Scientist: How can a small protein grip a surface that mixes charges, exposed backbone and a few greasy side chains, when every polar group it covers must give up water? That is the problem bacterial ribonuclease H poses for this 73-residue minibinder.

The target sequence is MIVGDVDKVVVYVDGGSRGNPGDSAFGVYACDSEDTPIAAFGGFLGTMTNNQAEYSALLAALEWAQSEGVQELHVRSDSQLMVRQMKGQYKVKSPNLRPLFEDAVQRADQFARFTIEHVYREGNVEADKLANLAMDSRGSVRGLP

The starting binder is QRLSDAEVIERAREAARRLGIPDEEIRHVELFEDFDGDEVIVSFAVRRRDGDRFNIVFLVDRRSGRAEIIERR

The predicted pose of the binder on its target:
């Protein structure tokens, strides 16, 4: 490991569904430790619930961060439930959520450090915009170069 | 003296009614609880008569019955 190669990446995630369940999409917005944007993308998810879309956003962020070799990952989400579940504070009984939750925990465990925190919607604007763009286009979107 | 799931849901419905959301507009209810069973997150999927759709999320304490809104969207 080169000094400085253990960078902390902060990722904002947002998932949404029209109708719950209904057409769903996600957005992921990633910044380095100096708050410089380094990735922005989203995708259409088909039909799922709001909570399933939130977990899908988290899984997309985890997969991206793993493929980039990120060592320390901090996730920000406006889903109170998902954050509490990922912190081990809430049970995951729902058959609709349990496989997504278990996948997310398994992927999060692969990082040298994984943390997650709740932010309000006002602090999650970029991920929300990406989710809406993916929803409207019914496809994949990319922001930054 | 812990409230049952049904009593928890009713406390959240009472809180929703005070916000102008009658029972008829609640289309789906989900419960999520902490490991100790002292707290429950109650999520309502709402469809208003005007077609507006959103989720409203309450945190309910099983002992006190206090329900507070923690999320809307």
């Amino acid at each position: 490991m080169i000094v400085g190669d253990v960078d902390k990446v902060v990722v904002y995630v947002d998932g949404g569904s029209r109708g719950n369940p209904g057409d769903s999409a996600f957005g992921v917005y990633a910044c380095d430790s100096e708050d410089t944007p380094i990735a922005a993308f989203g995708g259409f998810l088909g039909t799922m619930t709001n909570n399933q879309a939130e977990y899908s956003a988290l899984l997309a962020a985890l997969e991206w961060a793993q493929s980039e070799g990120v060592q320390e990952l901090h996730v920000r989400s406006d889903s109170q439930l998902m954050v509490r579940q990922m912190k081990g504070q809430y049970k995951v009984k729902s058959p609709n959520l349990r496989p997504l939750f278990e996948d997310a925990v398994q992927r999060a465990d692969q990082f040298a450090r994984f943390t997650i925190e709740h932010v309000y919607r006002e602090g999650n604007v970029e991920a929300d915009k990406l989710a809406n763009l993916a929803m409207d286009s019914r496809g994949s979107v990319r922001g930054l170069p | 003296q812990r409230l049952s799931d049904a009593e928890v849901i009713e406390r959240a419905r009472e809180a929703a009614r005070r916000l102008g959301i009658p029972d008829e507009e609640i289309r789906h209810v989900e419960l999520f609880e902490d490991f100790d069973g002292d707290e429950v997150i109650v999520s309502f999927a709402v469809r208003r008569r005007d077609g507006d759709r959103f989720n409203i999320v309450f945190l309910v304490d099983r002992r006190s019955g206090r329900a507070e809104i923690i999320e809307r969207r």

Colleague: All the structures and binding outcomes here are computed, and none is measured.

Scientist: The binder's loop residue Phe35 rests against the target's Gly88, Gln89, Tyr90 and Lys91. Does Phe35→Arg reduce affinity?

Colleague: Yes, predicted affinity falls sharply, and no reliable complex emerges. A positive charge may be unwelcome beside the target's Lys91.

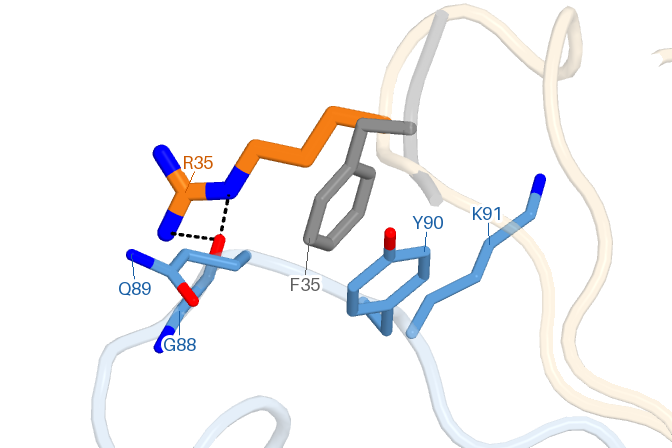
Phe35→Arg beside target Gly88 to Lys91, with the old side chain gray, the new one orange and target residues blue. Here and below, any dashes link polar atoms that lie close in one sampled model; only those that persist from model to model count as bonds in the text.

Scientist: Binder Asn55 hydrogen-bonds to target Asn20, while Arg73 grazes target Asn50 and Arg121. True or false: Asn55→Phe with Arg73→Lys makes a weaker binder.

Colleague: False, it is predicted to be stronger, and becomes the incumbent, the design to beat. Phe55 lies against Asn20 and Asn50. Lys73 forms salt bridges with the target's Asp14, Glu54 and Asp78 and hydrogen-bonds to its Gly15 backbone. Binder Ile70 gains a backbone hydrogen bond to target Gln80, though binder Glu71 now sits near the like-charged Glu54. Lysine's compact charged tip plausibly suits the acidic cluster, but the two mutations share the credit.

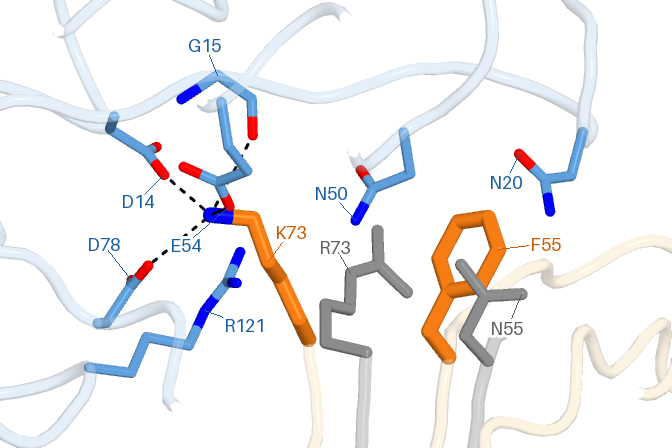
Asn55→Phe and Arg73→Lys with target Asp14, Gly15, Asn20, Asn50, Glu54 and Asp78.

Scientist: Back to Phe35, on the target's Gly88 to Lys91 loop. Should I expect Phe35→Ala to boost binding?

Colleague: No, expect a steep decline, with no dependable pose. A methyl group probably gives up the ring's contact and offers nothing in exchange.

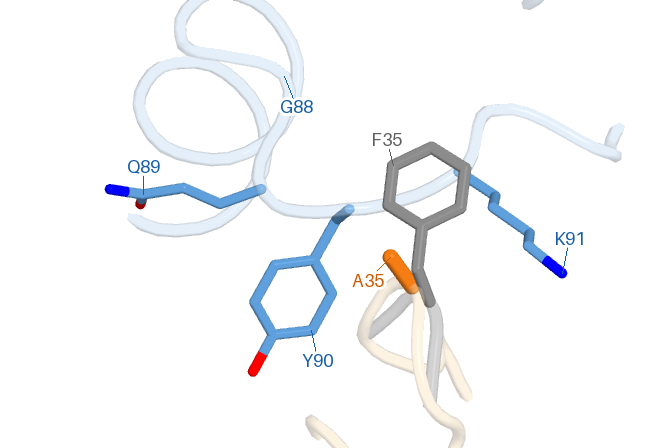
Phe35→Ala beside target Gly88 to Lys91.

Scientist: Binder Ile70 leans on target Gln80 and makes that backbone hydrogen bond. Say what Ile70→His does to the interaction.

Colleague: It loosens the modelled interaction greatly, leaving the placement uncertain. Branched isoleucine favors strands, and a flat, polar ring may support this one less well.

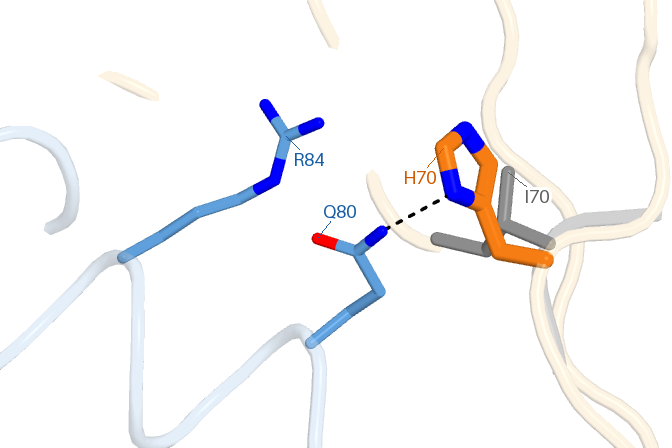
Ile70→His near target Gln80 and Arg84.

Scientist: Binder Glu30 hydrogen-bonds to target Asn20. Rate Glu30→Gln: helps, hurts or neutral?

Colleague: It hurts predicted binding. Gln30 only brushes target Asn20 and Asn51, and Ile70 loses its backbone bond to Gln80. A carboxylate is probably the better acceptor for asparagine's amide.

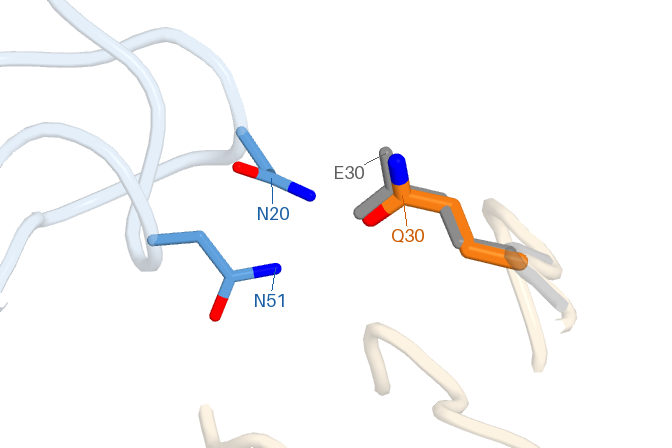
Glu30→Gln near target Asn20 and Asn51.

Scientist: In the incumbent, Arg53 hydrogen-bonds to the backbone of target Arg18. Tell me plainly whether Arg53→Tyr helps or harms binding.

Colleague: Neither, really, in the prediction. Tyr53 settles against target Gly19, perhaps trading a hydrogen bond for packing of similar worth. Arg53 stays.

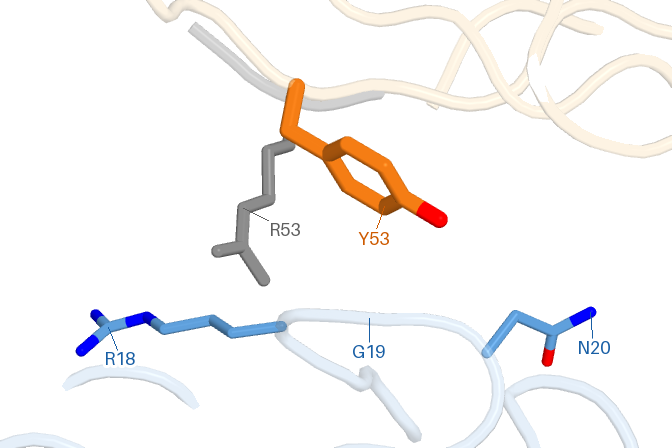
Arg53→Tyr beside target Arg18, Gly19 and Asn20.

Scientist: Binder Glu68 has no lasting contact with the target. Does Glu68→Val reduce affinity?

Colleague: No, computed affinity seems steady. Valine makes no stable contact either, which likely explains it, and the mutation is not kept.

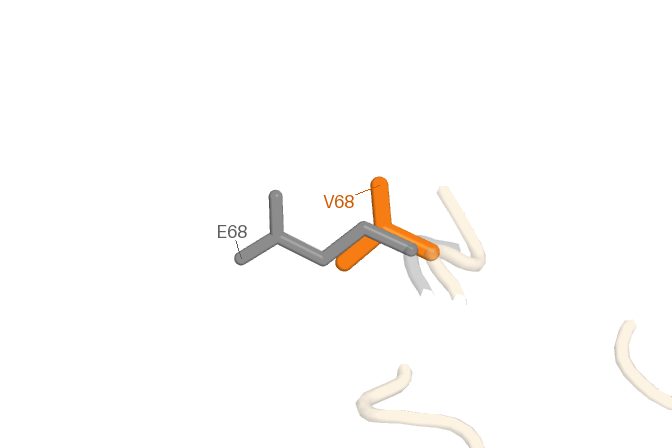
Glu68→Val, with no target residue close enough to draw.

Scientist: Ser64, in a binder loop, also lacks a regular target partner. True or false: Ser64→Thr weakens binding.

Colleague: False, predicted binding barely shifts. The extra methyl apparently finds nothing to touch on the target, and serine remains.

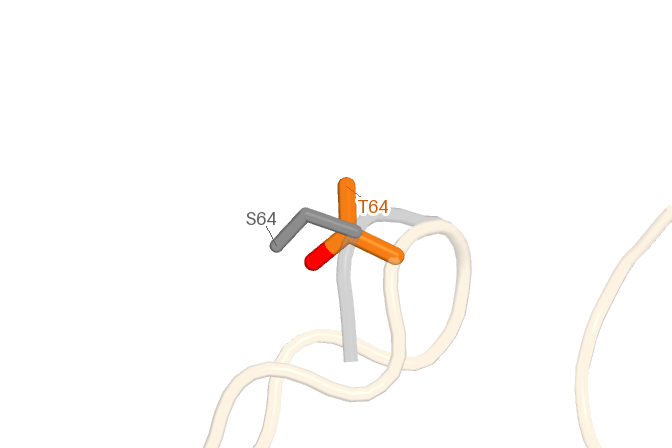
Ser64→Thr, with no target residue nearby.

Scientist: Binder Glu39 forms a salt bridge with target Arg84, and both hydrogen-bonds to and packs against Tyr90. Should I expect Glu39→Lys to boost binding?

Colleague: No, expect a decline. Lys39 keeps only a glancing contact with Tyr90, and binder Glu33 loses its salt bridge to target Lys93. The reversal presumably turns attraction to Arg84 into repulsion.

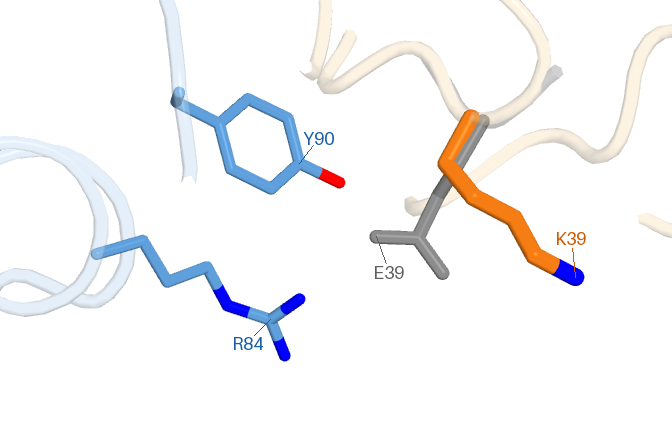
Glu39→Lys near target Arg84 and Tyr90.

Scientist: Binder Glu71 hydrogen-bonds to the target's Gln80 backbone near Glu54, and Lys73 engages the acidic cluster. Say what Glu71→Asp with Lys73→Met does.

Colleague: The predicted interaction loosens drastically, with no trustworthy pose. Methionine cannot form salt bridges, and aspartate may fall short of Gln80. Either could be responsible.

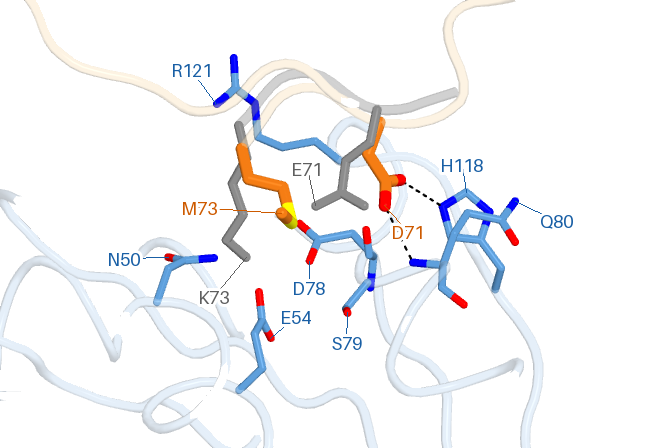
Glu71→Asp and Lys73→Met near target Glu54, Asp78 and Gln80.

Scientist: Ile41, on the binder's second strand, nestles against target Leu81 and Tyr90. How would you rate Ile41→Val?

Colleague: It hurts badly in the model, which no longer places the binder with confidence. Valine is only one carbon smaller, suggesting that this hydrophobic patch needs to be filled closely.

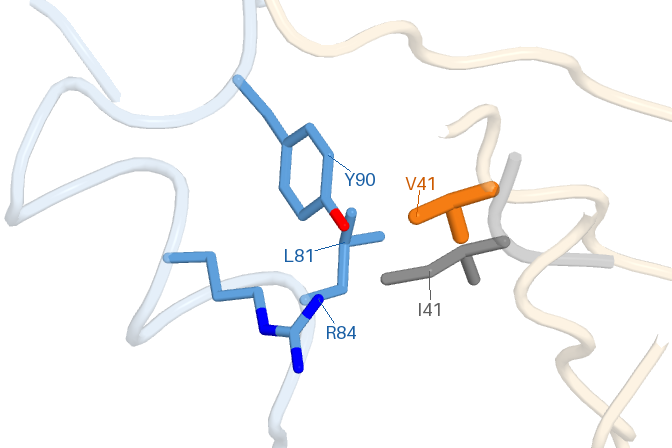
Ile41→Val near target Leu81, Arg84 and Tyr90.

Scientist: Binder Phe32 touches target Leu81. Glu33 pairs backbones with target Lys91 and forms a salt bridge with Lys93. Plainly, does Phe32→Arg with Glu33→Val help or harm?

Colleague: It harms predicted binding severely, and no convincing complex forms. Putting a charge by leucine and removing an acid by two lysines both look costly, but I cannot separate them.

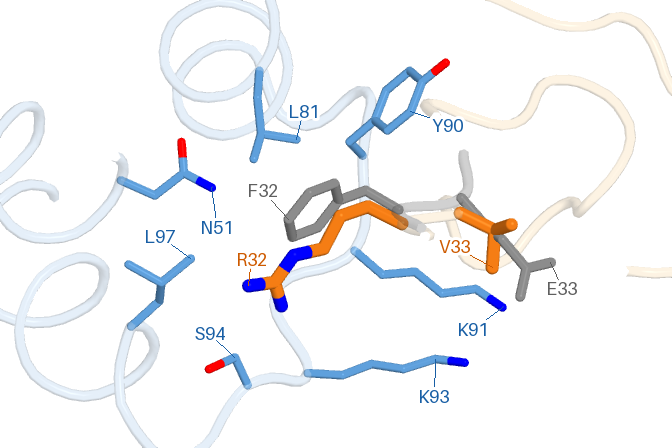
Phe32→Arg and Glu33→Val, laid onto the earlier design's pose, near target Leu81, Lys91 and Lys93.

Scientist: Binder Glu30 bonds to target Asn20, and Arg72 skims target Arg121. Does Glu30→Asp with Arg72→Lys reduce affinity?

Colleague: Yes, modelled affinity seems to decrease. Asp30 scarcely reaches Asn20, and Lys72 has no steady partner. Together with the glutamine variant, this suggests position 30 needs both charge and length, although Lys72 may contribute.

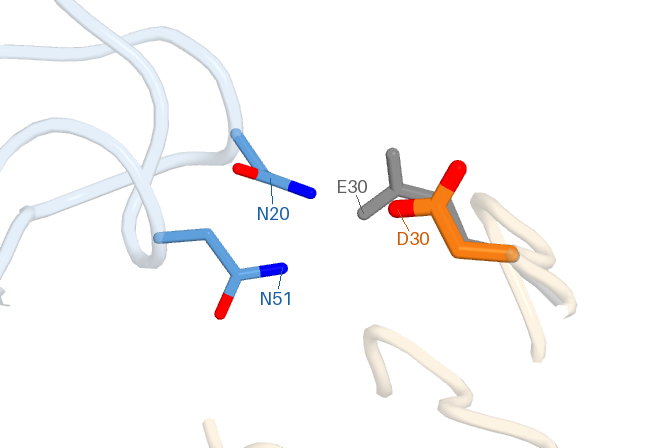
Glu30→Asp near target Asn20 and Asn51.

Scientist: Binder Asp34 lies against target Tyr90, and Lys73 bridges the three acids. True or false: Asp34→Gly with Lys73→Trp weakens binding.

Colleague: True, it is predicted to be far weaker, without a credible pose. Tryptophan brings bulk and no charge to the acids, while glycine may slacken the loop. The blame could lie with either.

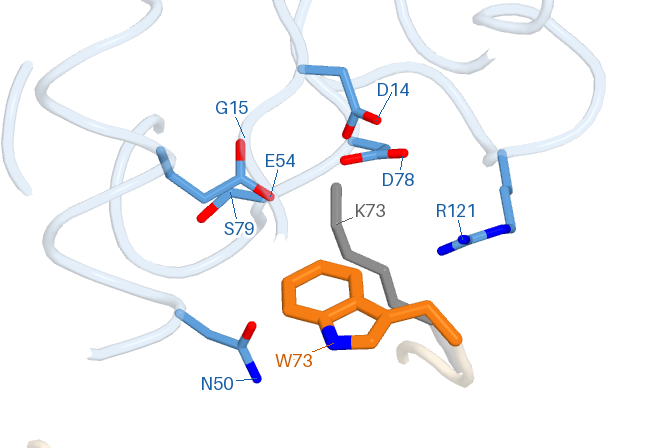
Lys73→Trp near target Asp14, Glu54, Asp78 and Arg121.

Scientist: Phe35 still covers the target's Gly88 to Lys91 loop. Should I expect Phe35→Gln to boost binding?

Colleague: Yes, a boost is predicted, and this variant becomes the incumbent. Gln35 hydrogen-bonds to the backbone of Gly88 and Tyr90, packs against Gln89 and pairs backbones with it, although Glu33 loses its bridge to Lys93. A neutral amide seems to satisfy exposed backbone that phenylalanine merely covers. Alanine lacks the reach, and arginine's length and charge may fit poorly.

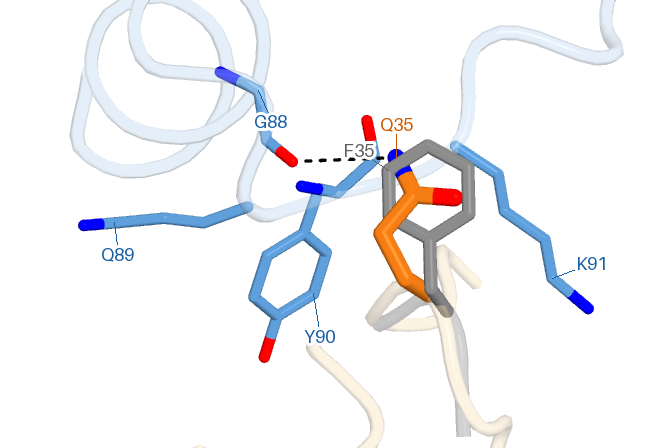
Phe35→Gln beside target Gly88 to Lys91.

Scientist: Binder Glu33 now holds target Lys91 by a backbone bond and a salt bridge, and Asp34 touches Tyr90. Say what Glu33→Val with Asp34→Leu does.

Colleague: It greatly loosens the computed interaction, and the pose becomes unreliable. Removing two acids beside the target's lysines probably costs attraction. Both variants containing Val33 fare badly, but neither isolates it.

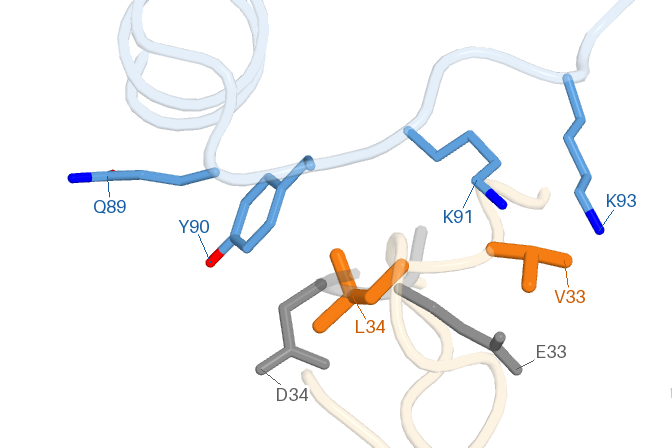
Glu33→Val and Asp34→Leu near target Gln89, Tyr90, Lys91 and Lys93.

Scientist: Binder Arg72 has only that fleeting contact with target Arg121. Rate Arg72→Ile.

Colleague: Neutral, by prediction, so arginine stays. Isoleucine touches Arg121 just as lightly, suggesting this side chain contributes little.

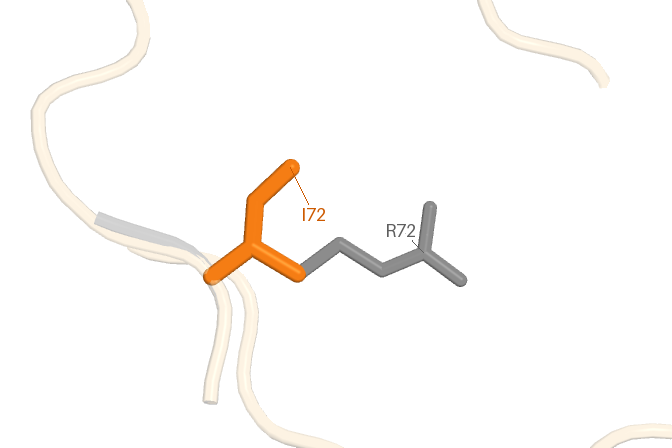
Arg72→Ile, with no target residue close enough to show.

Scientist: Leu59, on the binder's third strand, just grazes target Arg84 and Tyr90. Tell me plainly whether Leu59→Glu helps or harms.

Colleague: It harms predicted binding. Glu59 gains a salt bridge to Arg84 and a hydrogen bond to Tyr90, but Glu39 loses those same bonds and its packing on Tyr90. The two acids appear to compete, so the new contacts only displace existing ones.

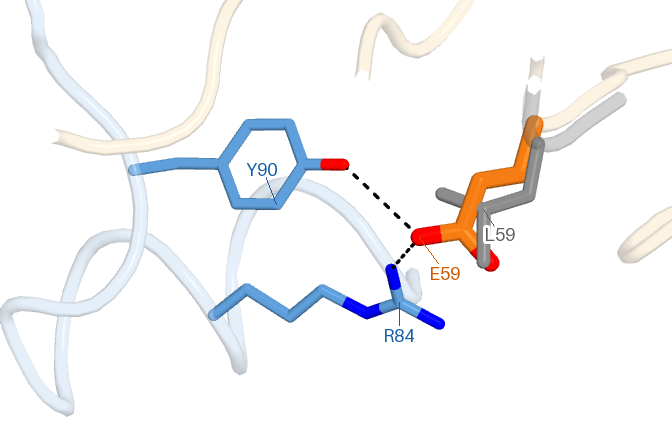
Leu59→Glu near target Arg84 and Tyr90.

Scientist: Phe32, on the binder's first strand, sits against target Leu81. Does Phe32→His reduce affinity?

Colleague: No, predicted affinity increases, making this the incumbent. His32 still packs against Leu81, while Glu30 adds a hydrogen bond to target Asn51 and Glu33 regains its bridge to Lys93. The smaller ring may let its neighbors settle better, though its own contacts don't explain the gain.

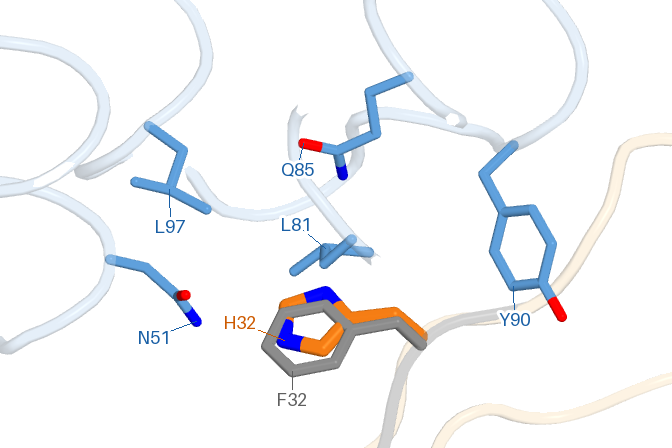
Phe32→His near target Asn51, Leu81, Gln85, Tyr90 and Leu97.

Scientist: Which design comes out best overall?

Colleague: That one, carrying Phe32→His, Phe35→Gln, Asn55→Phe and Arg73→Lys. It is predicted to bind far better than the start, with a confidently modelled interface.

Its sequence is QRLSDAEVIERAREAARRLGIPDEEIRHVELHEDQDGDEVIVSFAVRRRDGDRFFIVFLVDRRSGRAEIIERK

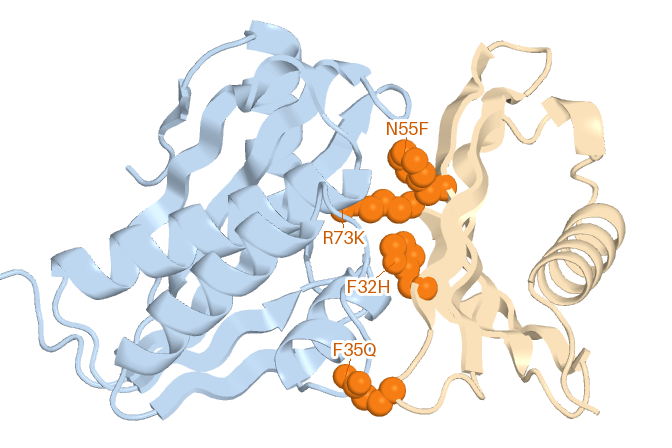
The final complex, with the target pale blue, the binder pale orange and side chains that differ from the start as orange spheres.

Scientist: So what does this target want from a binder?

Colleague: The predictions favor matched charges around a closely fitted hydrophobic patch. On the binder, that means lysine at 73 for the target's Asp14, Glu54 and Asp78, glutamate at 39 for Arg84 and Tyr90, and glutamate at 33 for Lys91 and Lys93. The evidence for 73 and 33 comes from paired mutations, as it does for phenylalanine at 55.

They also favor isoleucine at 41 against Leu81 and Tyr90, histidine at 32 against Leu81, and isoleucine at 70 beside Gln80. Glutamine at 35 suits the exposed loop backbone, and glutamate at 30 reaches Asn20 and Asn51. Positions 53, 64, 68 and 72 tolerate the substitutions made singly there.

The predictions argue against shrinking 41, putting histidine at 70 or alanine at 35, adding positive charge at 35 or 39, removing the charge at 30, 33 or 73, and placing a second acid where Glu39 already serves Arg84.